Interviewer: The site is a largely helical stretch of an abortive infection bacteriophage resistance protein from Pasteurellaceae, where greasy side chains lie among charged ones. How does an 87-residue minibinder cover the former while accommodating the latter?

The target sequence is: MKPQKIWKSFQEQLDLLDERELVIEDKKNALGYLKKIGYYRLSGYLYSFRQIDEENPKNRLDNFISGSRFEDVKALYLFDKKLRQLALDALERIEIAL

The starting binder is: MKFNSLNALFNLFYKILNNEELKKIIGDEVSDKLKKLKKDIKELSEDFLSATPNDDGYEEIDNFIYRRILPKLKIIYKKLKKKIKKQ

Modelled complex:
Amino acid sequence: MKPQKIWKSFQEQLDLLDERELVIEDKKNALGYLKKIGYYRLSGYLYSFRQIDEENPKNRLDNFISGSRFEDVKALYLFDKKLRQLALDALERIEIAL
Amino acid sequence: MKFNSLNALFNLFYKILNNEELKKIIGDEVSDKLKKLKKDIKELSEDFLSATPNDDGYEEIDNFIYRRILPKLKIIYKKLKKKIKKQ
């Protein structure tokens, strides 16, 4: 995948997501998450909500699927983080006890 | 299909937790830890699904389960099956 071409401030990143039609119900909260997590890490979760190019389905368009919310992206991030912590640590401890 | 790897994970939990020979080998402490892990993953998955009305996002989570979580549980299962053979 191509890297991001230019750096943007956190506010500019939020404005771009809004321009691409991601629903952002609480912009102050979303800005806080961008600052905390970083756009690079968040972009991996954003990818799943980008429109599929129907003419070339291996590609994603820049615009988001209609109705996609920043809260959906946040939920995915938190789910992935919690799942990783729960499963990897617990399974390792169980394996050692065998 | 959505959540193919998550379903496979729960099936593997079922195989381990509902096999009396395996339960005897792993003991109550390990069995309880596996039950708690299964319950926690189920609740976490249900919370995620209720919070995200869109069908999107599942593929990334399922790929993580497929690549990172499911293989570790399969290793545990194989080790347990080996222990049955040595009895």

Designer: Its third and fourth helices lie along the site, joined by a loop. Every structure and binding effect we discuss is computed, not measured.

Interviewer: The first candidate is L37K. Binder Leu37, in helix 3, packs against target Leu86, Ala90 and Leu91. Is this predicted to make a weaker binder?

Designer: Not weaker, just equivalent in the prediction, so leucine stays. The pose shifts, and lysine forms a salt bridge with target Asp89 but leaves Leu91. The ion pair may merely offset the lost packing.

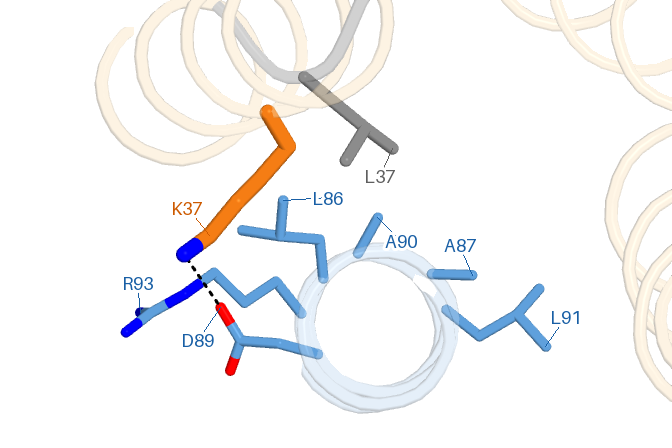
L37K near target Leu86, Asp89, Ala90 and Leu91, with the old side chain gray, the new one orange and target residues blue. Dashes in these pictures mark polar contacts in a single prediction; the discussion ignores those that don't recur across predictions.

Interviewer: Binder Val30, in the same helix, only grazes target Ile94 and Ala97. Is V30Q a downgrade?

Designer: No, a predicted upgrade, and it becomes the running best. Glutamine rests against Ala97, probably because it is long enough to reach it while its amide tolerates water.

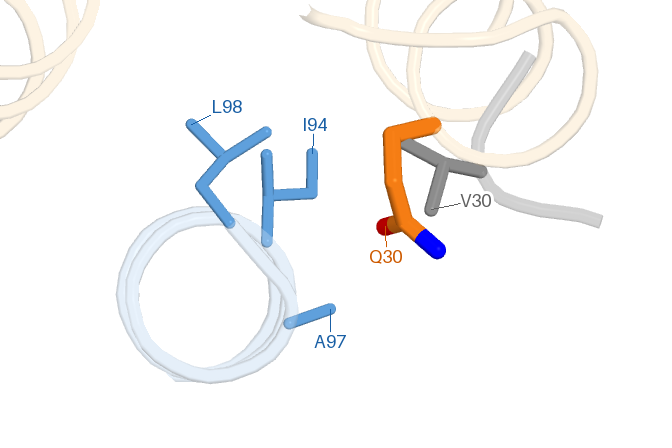
V30Q beside target Ile94, Ala97 and Leu98.

Interviewer: Next, Q30R replaces that glutamine on target Ala97, and Y58Q replaces a helix 4 tyrosine touching target Ser48, Phe49 and Leu76. What would you expect them to do to binding?

Designer: Probably nothing, by the prediction, and neither is kept. In a shifted pose, arginine hydrogen-bonds to Ala97's backbone, while binder Gln58 finds no lasting contact. Gain and loss may cancel.

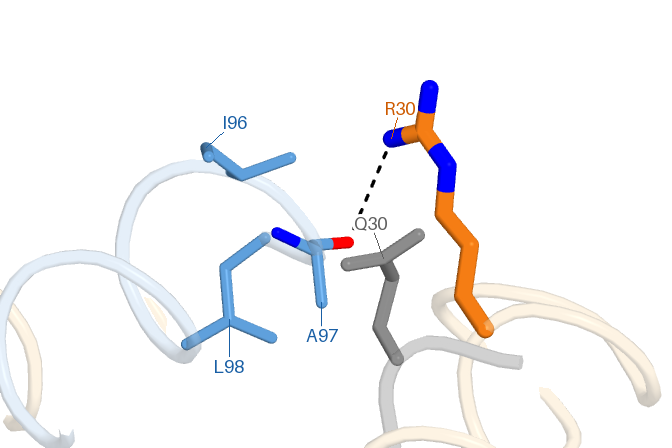
Q30R near target Ile96, Ala97 and Leu98, with the old binder laid onto the new pose.

Interviewer: In helix 4, binder Ile61 touches target Leu76 and Phe79, and binder Phe64 touches target Leu83, Arg84 and Leu88. Is weaker binding predicted for I61A with F64I?

Designer: No, far better binding is predicted, and this is the new running best. Alanine retains Phe79, isoleucine lies against target Leu76 and Asp80, and binder Thr52 gains a hydrogen bond to target Asp72. Less bulk may let the helix settle more comfortably, though neither substitution can be credited alone.

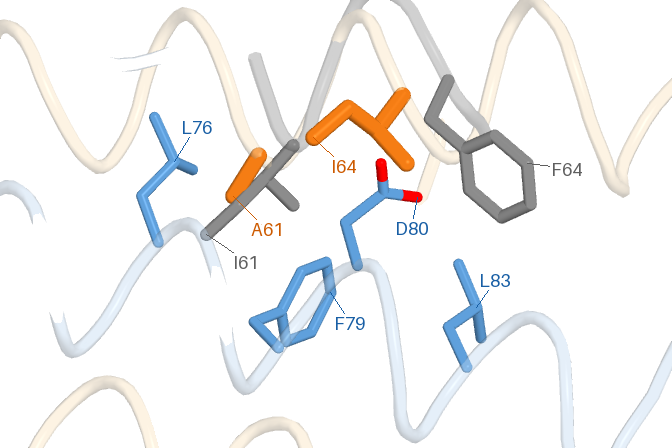
F64I and I61A near target Leu76, Phe79, Asp80 and Leu83, with the old binder laid onto the new pose.

Interviewer: Binder Lys33 now just brushes target Ile94, and binder Asp56 contacts target Phe49 and Ile65. Describe the change in predicted affinity from K33R with D56T.

Designer: Predicted affinity holds steady, so both are dropped. Arginine packs against target Ala90, Arg93 and Ile94, while threonine keeps only Phe49. Repulsion from Arg93 may cancel the extra packing.

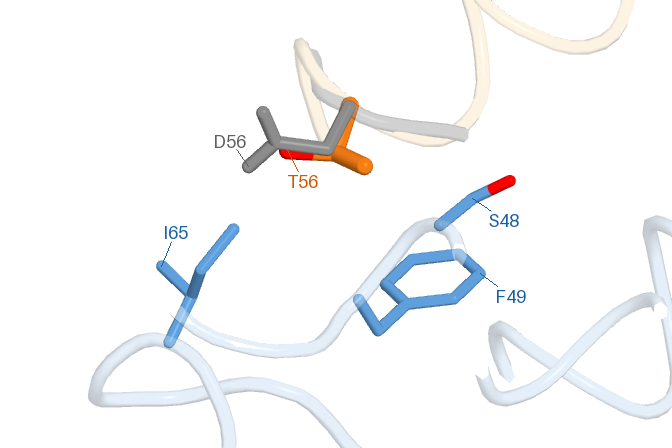
D56T near target Ser48, Phe49 and Ile65.

Interviewer: Late in helix 3, binder Phe48 covers target Ala75, Leu76 and Phe79, and the backbone of binder Ala51 hydrogen-bonds to target Arg69. Is modelled binding preserved with F48V and A51N?

Designer: No, predicted binding is greatly reduced. Asparagine keeps the backbone bond, but valine misses Leu76, and binder Thr52 loses its bond to target Asp72. I suspect valine is too small to replace the ring, though the pair isn't separated.

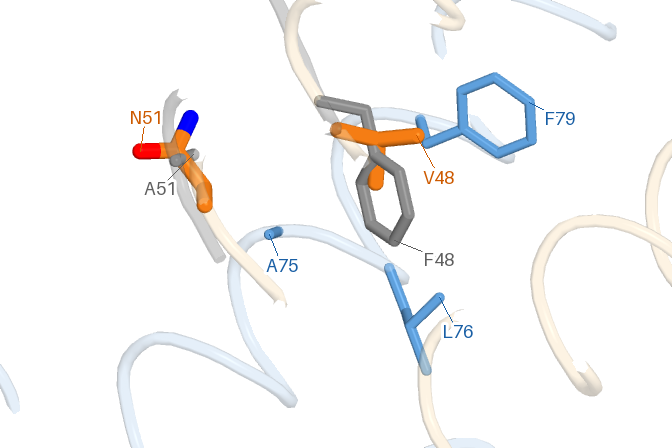
F48V and A51N, with target Ala75, Leu76 and Phe79.

Interviewer: Binder Ile26, in helix 2, hardly reaches target Ile94 and Leu98. Is I26L expected to weaken binding?

Designer: It is predicted to be equivalent, and isoleucine stays. Leucine is just as marginal a contact, so changing the branching presumably matters little.

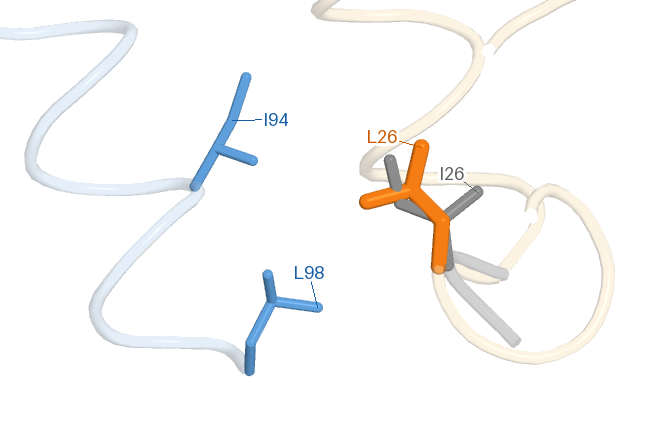
I26L near target Ile94 and Leu98.

Interviewer: In the binder's loop, Pro53 skims target Arg69 and Asp72, while Asn54 touches target Phe49 and hydrogen-bonds to Asp72. Should P53D with N54S count as a downgrade?

Designer: No, the prediction is an upgrade, and both join the running best. The contacts don't explain it: serine touches Asp72 without the hydrogen bond, and the new aspartate sits near that same negative charge. Replacing proline might relax the loop, but that is conjecture.

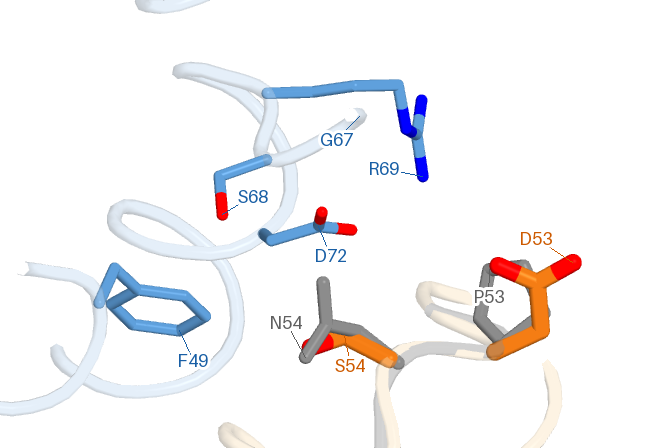
N54S and P53D near target Phe49, Arg69 and Asp72.

Interviewer: At the end of helix 4, binder Lys79 forms a salt bridge with target Glu95, and binder Lys83 packs against target Leu98 and hydrogen-bonds to its backbone. What should K79E with K83E do?

Designer: Probably weaken binding, as modelled. Neither glutamate holds a contact. A carboxylate would repel Glu95 and cannot donate a hydrogen bond to a backbone oxygen, so both reversals may contribute.

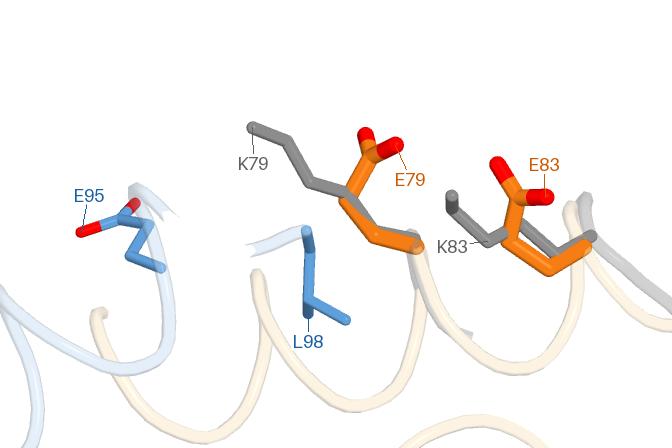
K79E and K83E, with target Glu95 and Leu98.

Interviewer: Binder Thr52, in the loop, hydrogen-bonds to target Asp72 and packs against it and Ala75. Would T52Q be expected to bind less well than the running best?

Designer: Yes, weaker binding is predicted. Glutamine bonds to Asp72's backbone instead and leaves Ala75. Threonine's compact pairing of hydroxyl and methyl seems better matched to an acid beside a small nonpolar residue.

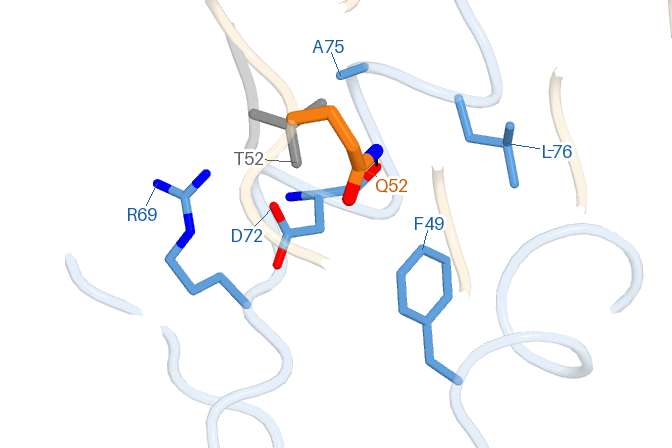
T52Q near target Arg69, Asp72, Ala75 and Leu76.

Interviewer: Binder Ile64 rests on target Leu76 and Asp80, and binder Ile76, further along helix 4, on target Leu91, Ile94 and Glu95. How does computed affinity change with I64V and I76K?

Designer: Predicted affinity falls. Valine trades Leu76 for target Phe79. Lysine hydrogen-bonds to the backbones of Leu91 and Ile94 but no longer packs against Ile94. Putting a charge on that greasy patch may cost more than the bonds repay, though valine could share the blame.

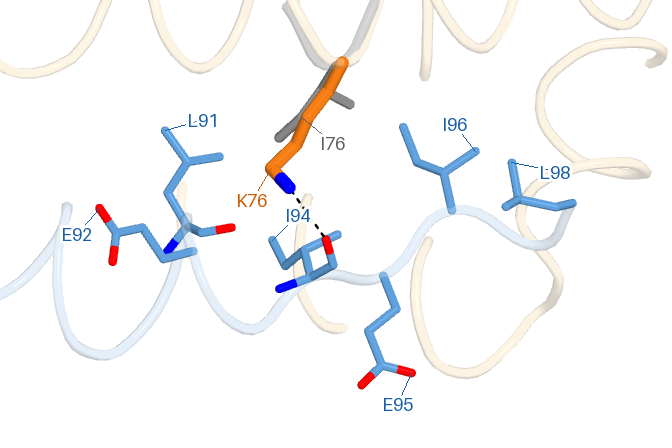
I76K near target Leu91, Ile94, Glu95 and Ile96.

Interviewer: Binder Asp40, in helix 3, touches target Leu86. Is predicted binding preserved if D40Y is combined with I64L, which replaces the isoleucine on target Leu76 and Asp80?

Designer: No, it's reduced in the prediction. Tyrosine bonds to target Lys82's backbone, but binder Leu37 and Leu44 both lose Leu86, perhaps crowded out by the ring. The new leucine also gives up Leu76 for target Phe79, so either substitution could be responsible.

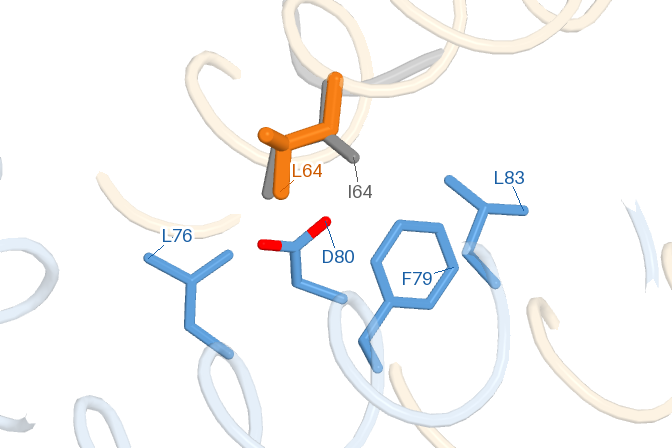
I64L among target Leu76, Phe79, Asp80 and Leu83.

Interviewer: Is F48D, replacing only the ring that covers target Ala75, Leu76 and Phe79, expected to make a weaker binder?

Designer: Yes, a far weaker one is predicted. Aspartate makes no stable contact, and the pose moves. Together with the valine result, this suggests the patch needs a large hydrophobic side chain.

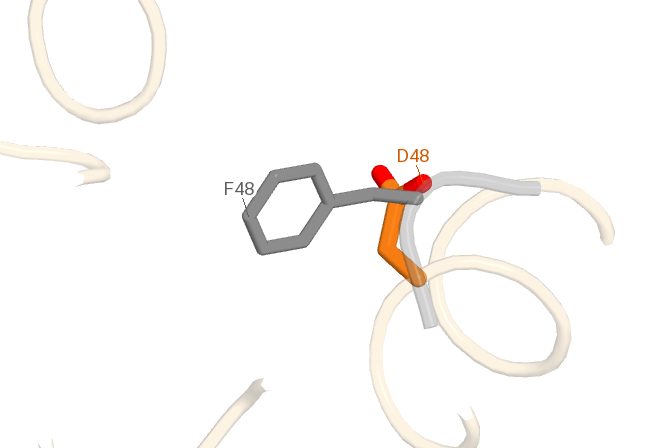
F48D, with the old binder laid onto the new pose and no target residue close enough to draw.

Interviewer: Binder Leu37 now contacts target Leu86, Ala87 and Leu91, and binder Leu44, also in helix 3, contacts target Phe79, Lys82, Leu83 and Leu86. Is L37V with L44I a downgrade?

Designer: No, essentially a lateral move in predicted binding, and not carried forward. Isoleucine keeps the same partners, valine loses Leu86, and binder Asp47 gains a salt bridge with Lys82. Both positions remain nonpolar, which probably explains the tolerance.

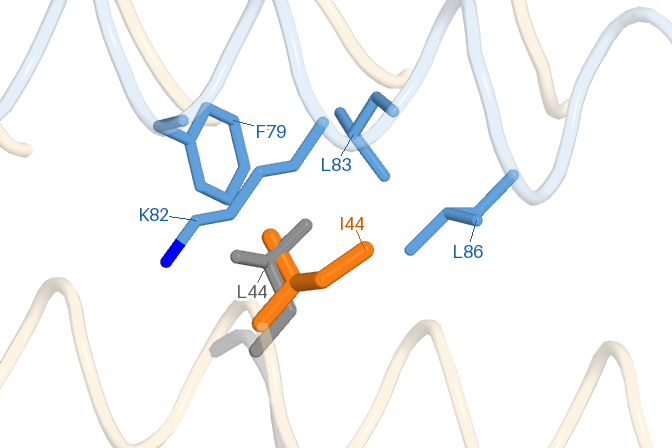
L44I against target Phe79, Lys82, Leu83 and Leu86.

Interviewer: Binder Asn63, in helix 4, has no consistent target contact. What would you expect from N63R?

Designer: Probably no change in computed binding, so asparagine stays. Arginine finds no partner either, and presumably sits in solvent.

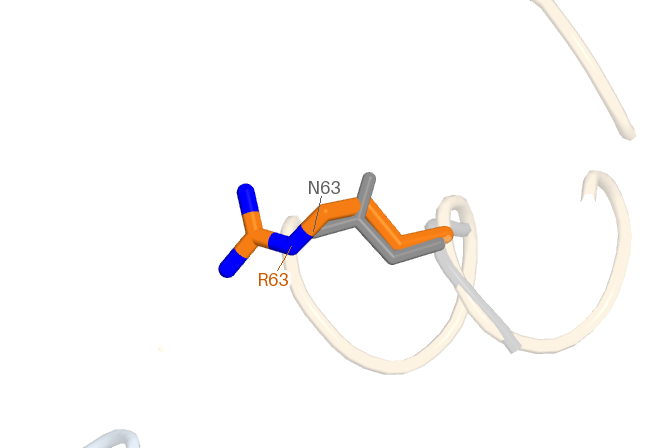
N63R, with no target residue near enough to draw.

Interviewer: L44Q replaces the leucine on target Phe79, Lys82, Leu83 and Leu86, and I64H the isoleucine on target Leu76 and Asp80. Is weaker binding expected?

Designer: Yes, much weaker binding is predicted, with no reliable arrangement of the complex from which to read contacts. Adding polar groups to the hydrophobic faces of both helices is a plausible cause, but I can't apportion it.

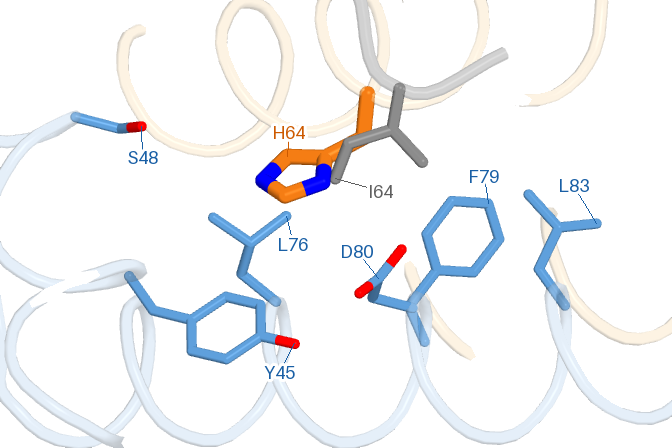
I64H near target Leu76, Phe79, Asp80 and Leu83.

Interviewer: Now L44I alters that same leucine, alongside A51E, where the alanine lies at the fringe of target Arg69 and Ala75. Describe the change in modelled affinity.

Designer: Predicted affinity falls. Isoleucine loses target Leu83 this time, and glutamate bonds to Arg69 through its own backbone, with no salt bridge. Since L44I was tolerated alongside L37V, suspicion leans toward A51E, without proof.

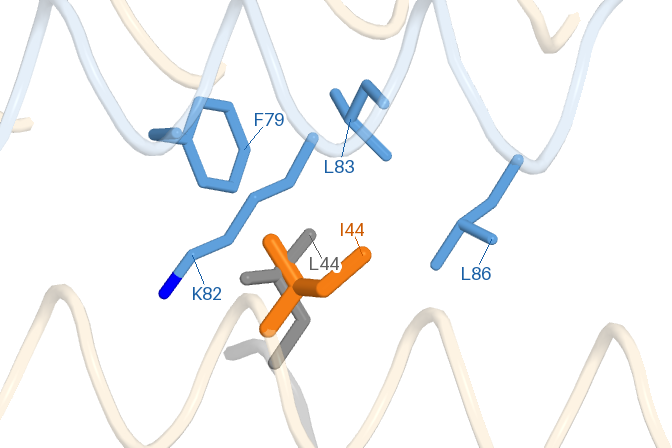
L44I with target Phe79, Lys82, Leu83 and Leu86.

Interviewer: Is computed binding preserved with K83L alone, replacing the lysine that packs against target Leu98 and bonds to its backbone?

Designer: No, predicted binding drops sharply, and no trustworthy pose emerges. Leucine, like glutamate earlier, cannot donate that hydrogen bond, which may anchor this end of the helix. That doesn't explain why the drop is larger than with the two glutamates.

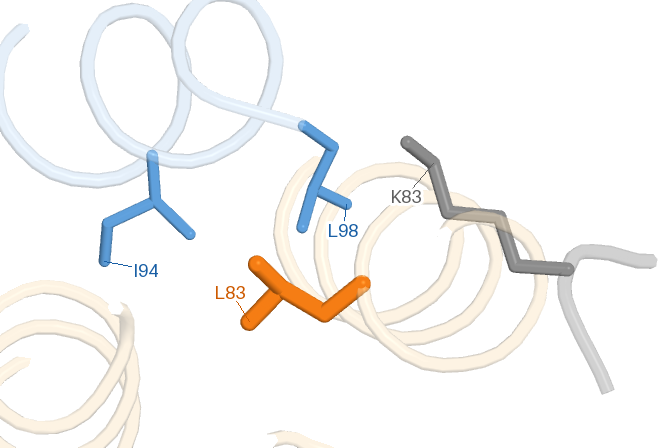
K83L near target Ile94 and Leu98, with the variant laid onto the earlier design's pose.

Interviewer: Binder Ile69, midway along helix 4, packs against target Leu83 and Ala87. Is I69A expected to make a weaker binder?

Designer: Yes, it is predicted to be weaker. Alanine only grazes target Leu83 and Leu91, and binder Leu37 loses Ala87. Trimming the side chain probably leaves a gap in the hydrophobic interface.

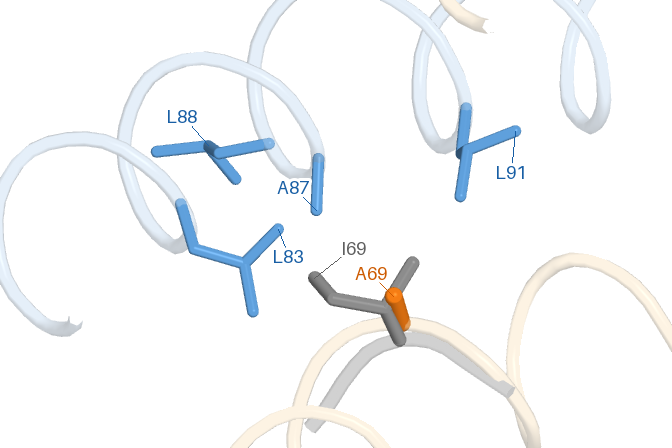
I69A near target Leu83, Ala87, Leu88 and Leu91.

Interviewer: Which design comes out best overall?

Designer: The one carrying V30Q, P53D, N54S, I61A and F64I. It is predicted to bind far better than the start, with a confidently modelled interface.

Its sequence is: MKFNSLNALFNLFYKILNNEELKKIIGDEQSDKLKKLKKDIKELSEDFLSATDSDDGYEEADNIIYRRILPKLKIIYKKLKKKIKKQ

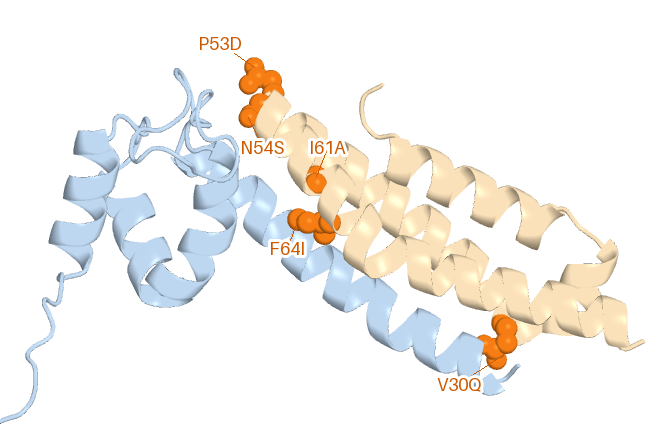
The final complex, with the target pale blue, the binder pale orange and side chains that differ from the start as orange spheres.

Interviewer: What does this target want from a binder?

Designer: The predictions favor continuous nonpolar cover from target Ala75 to Ile94. On the binder, that means a large hydrophobic residue like Phe48 over target Ala75, Leu76 and Phe79, and aliphatic side chains at 37, 44, 69 and 76. Binder Ala61 and Ile64 are favored together over the bulkier original pair.

Around that core, they favor compact Thr52 bonding to target Asp72, Asp53 with Ser54 in the loop, Gln30 reaching target Ala97, and Lys79 and Lys83 facing target Glu95 and the Leu98 backbone.

They disfavor shrinking binder positions 48 or 69, replacing Lys83, or making that lysine pair acidic. Polar side chains in the core also tend to fare badly, though mostly in paired substitutions, and lysine at 37 is tolerated where it can reach target Asp89. An added hydrogen bond or salt bridge seldom improves predicted binding when it costs hydrophobic packing.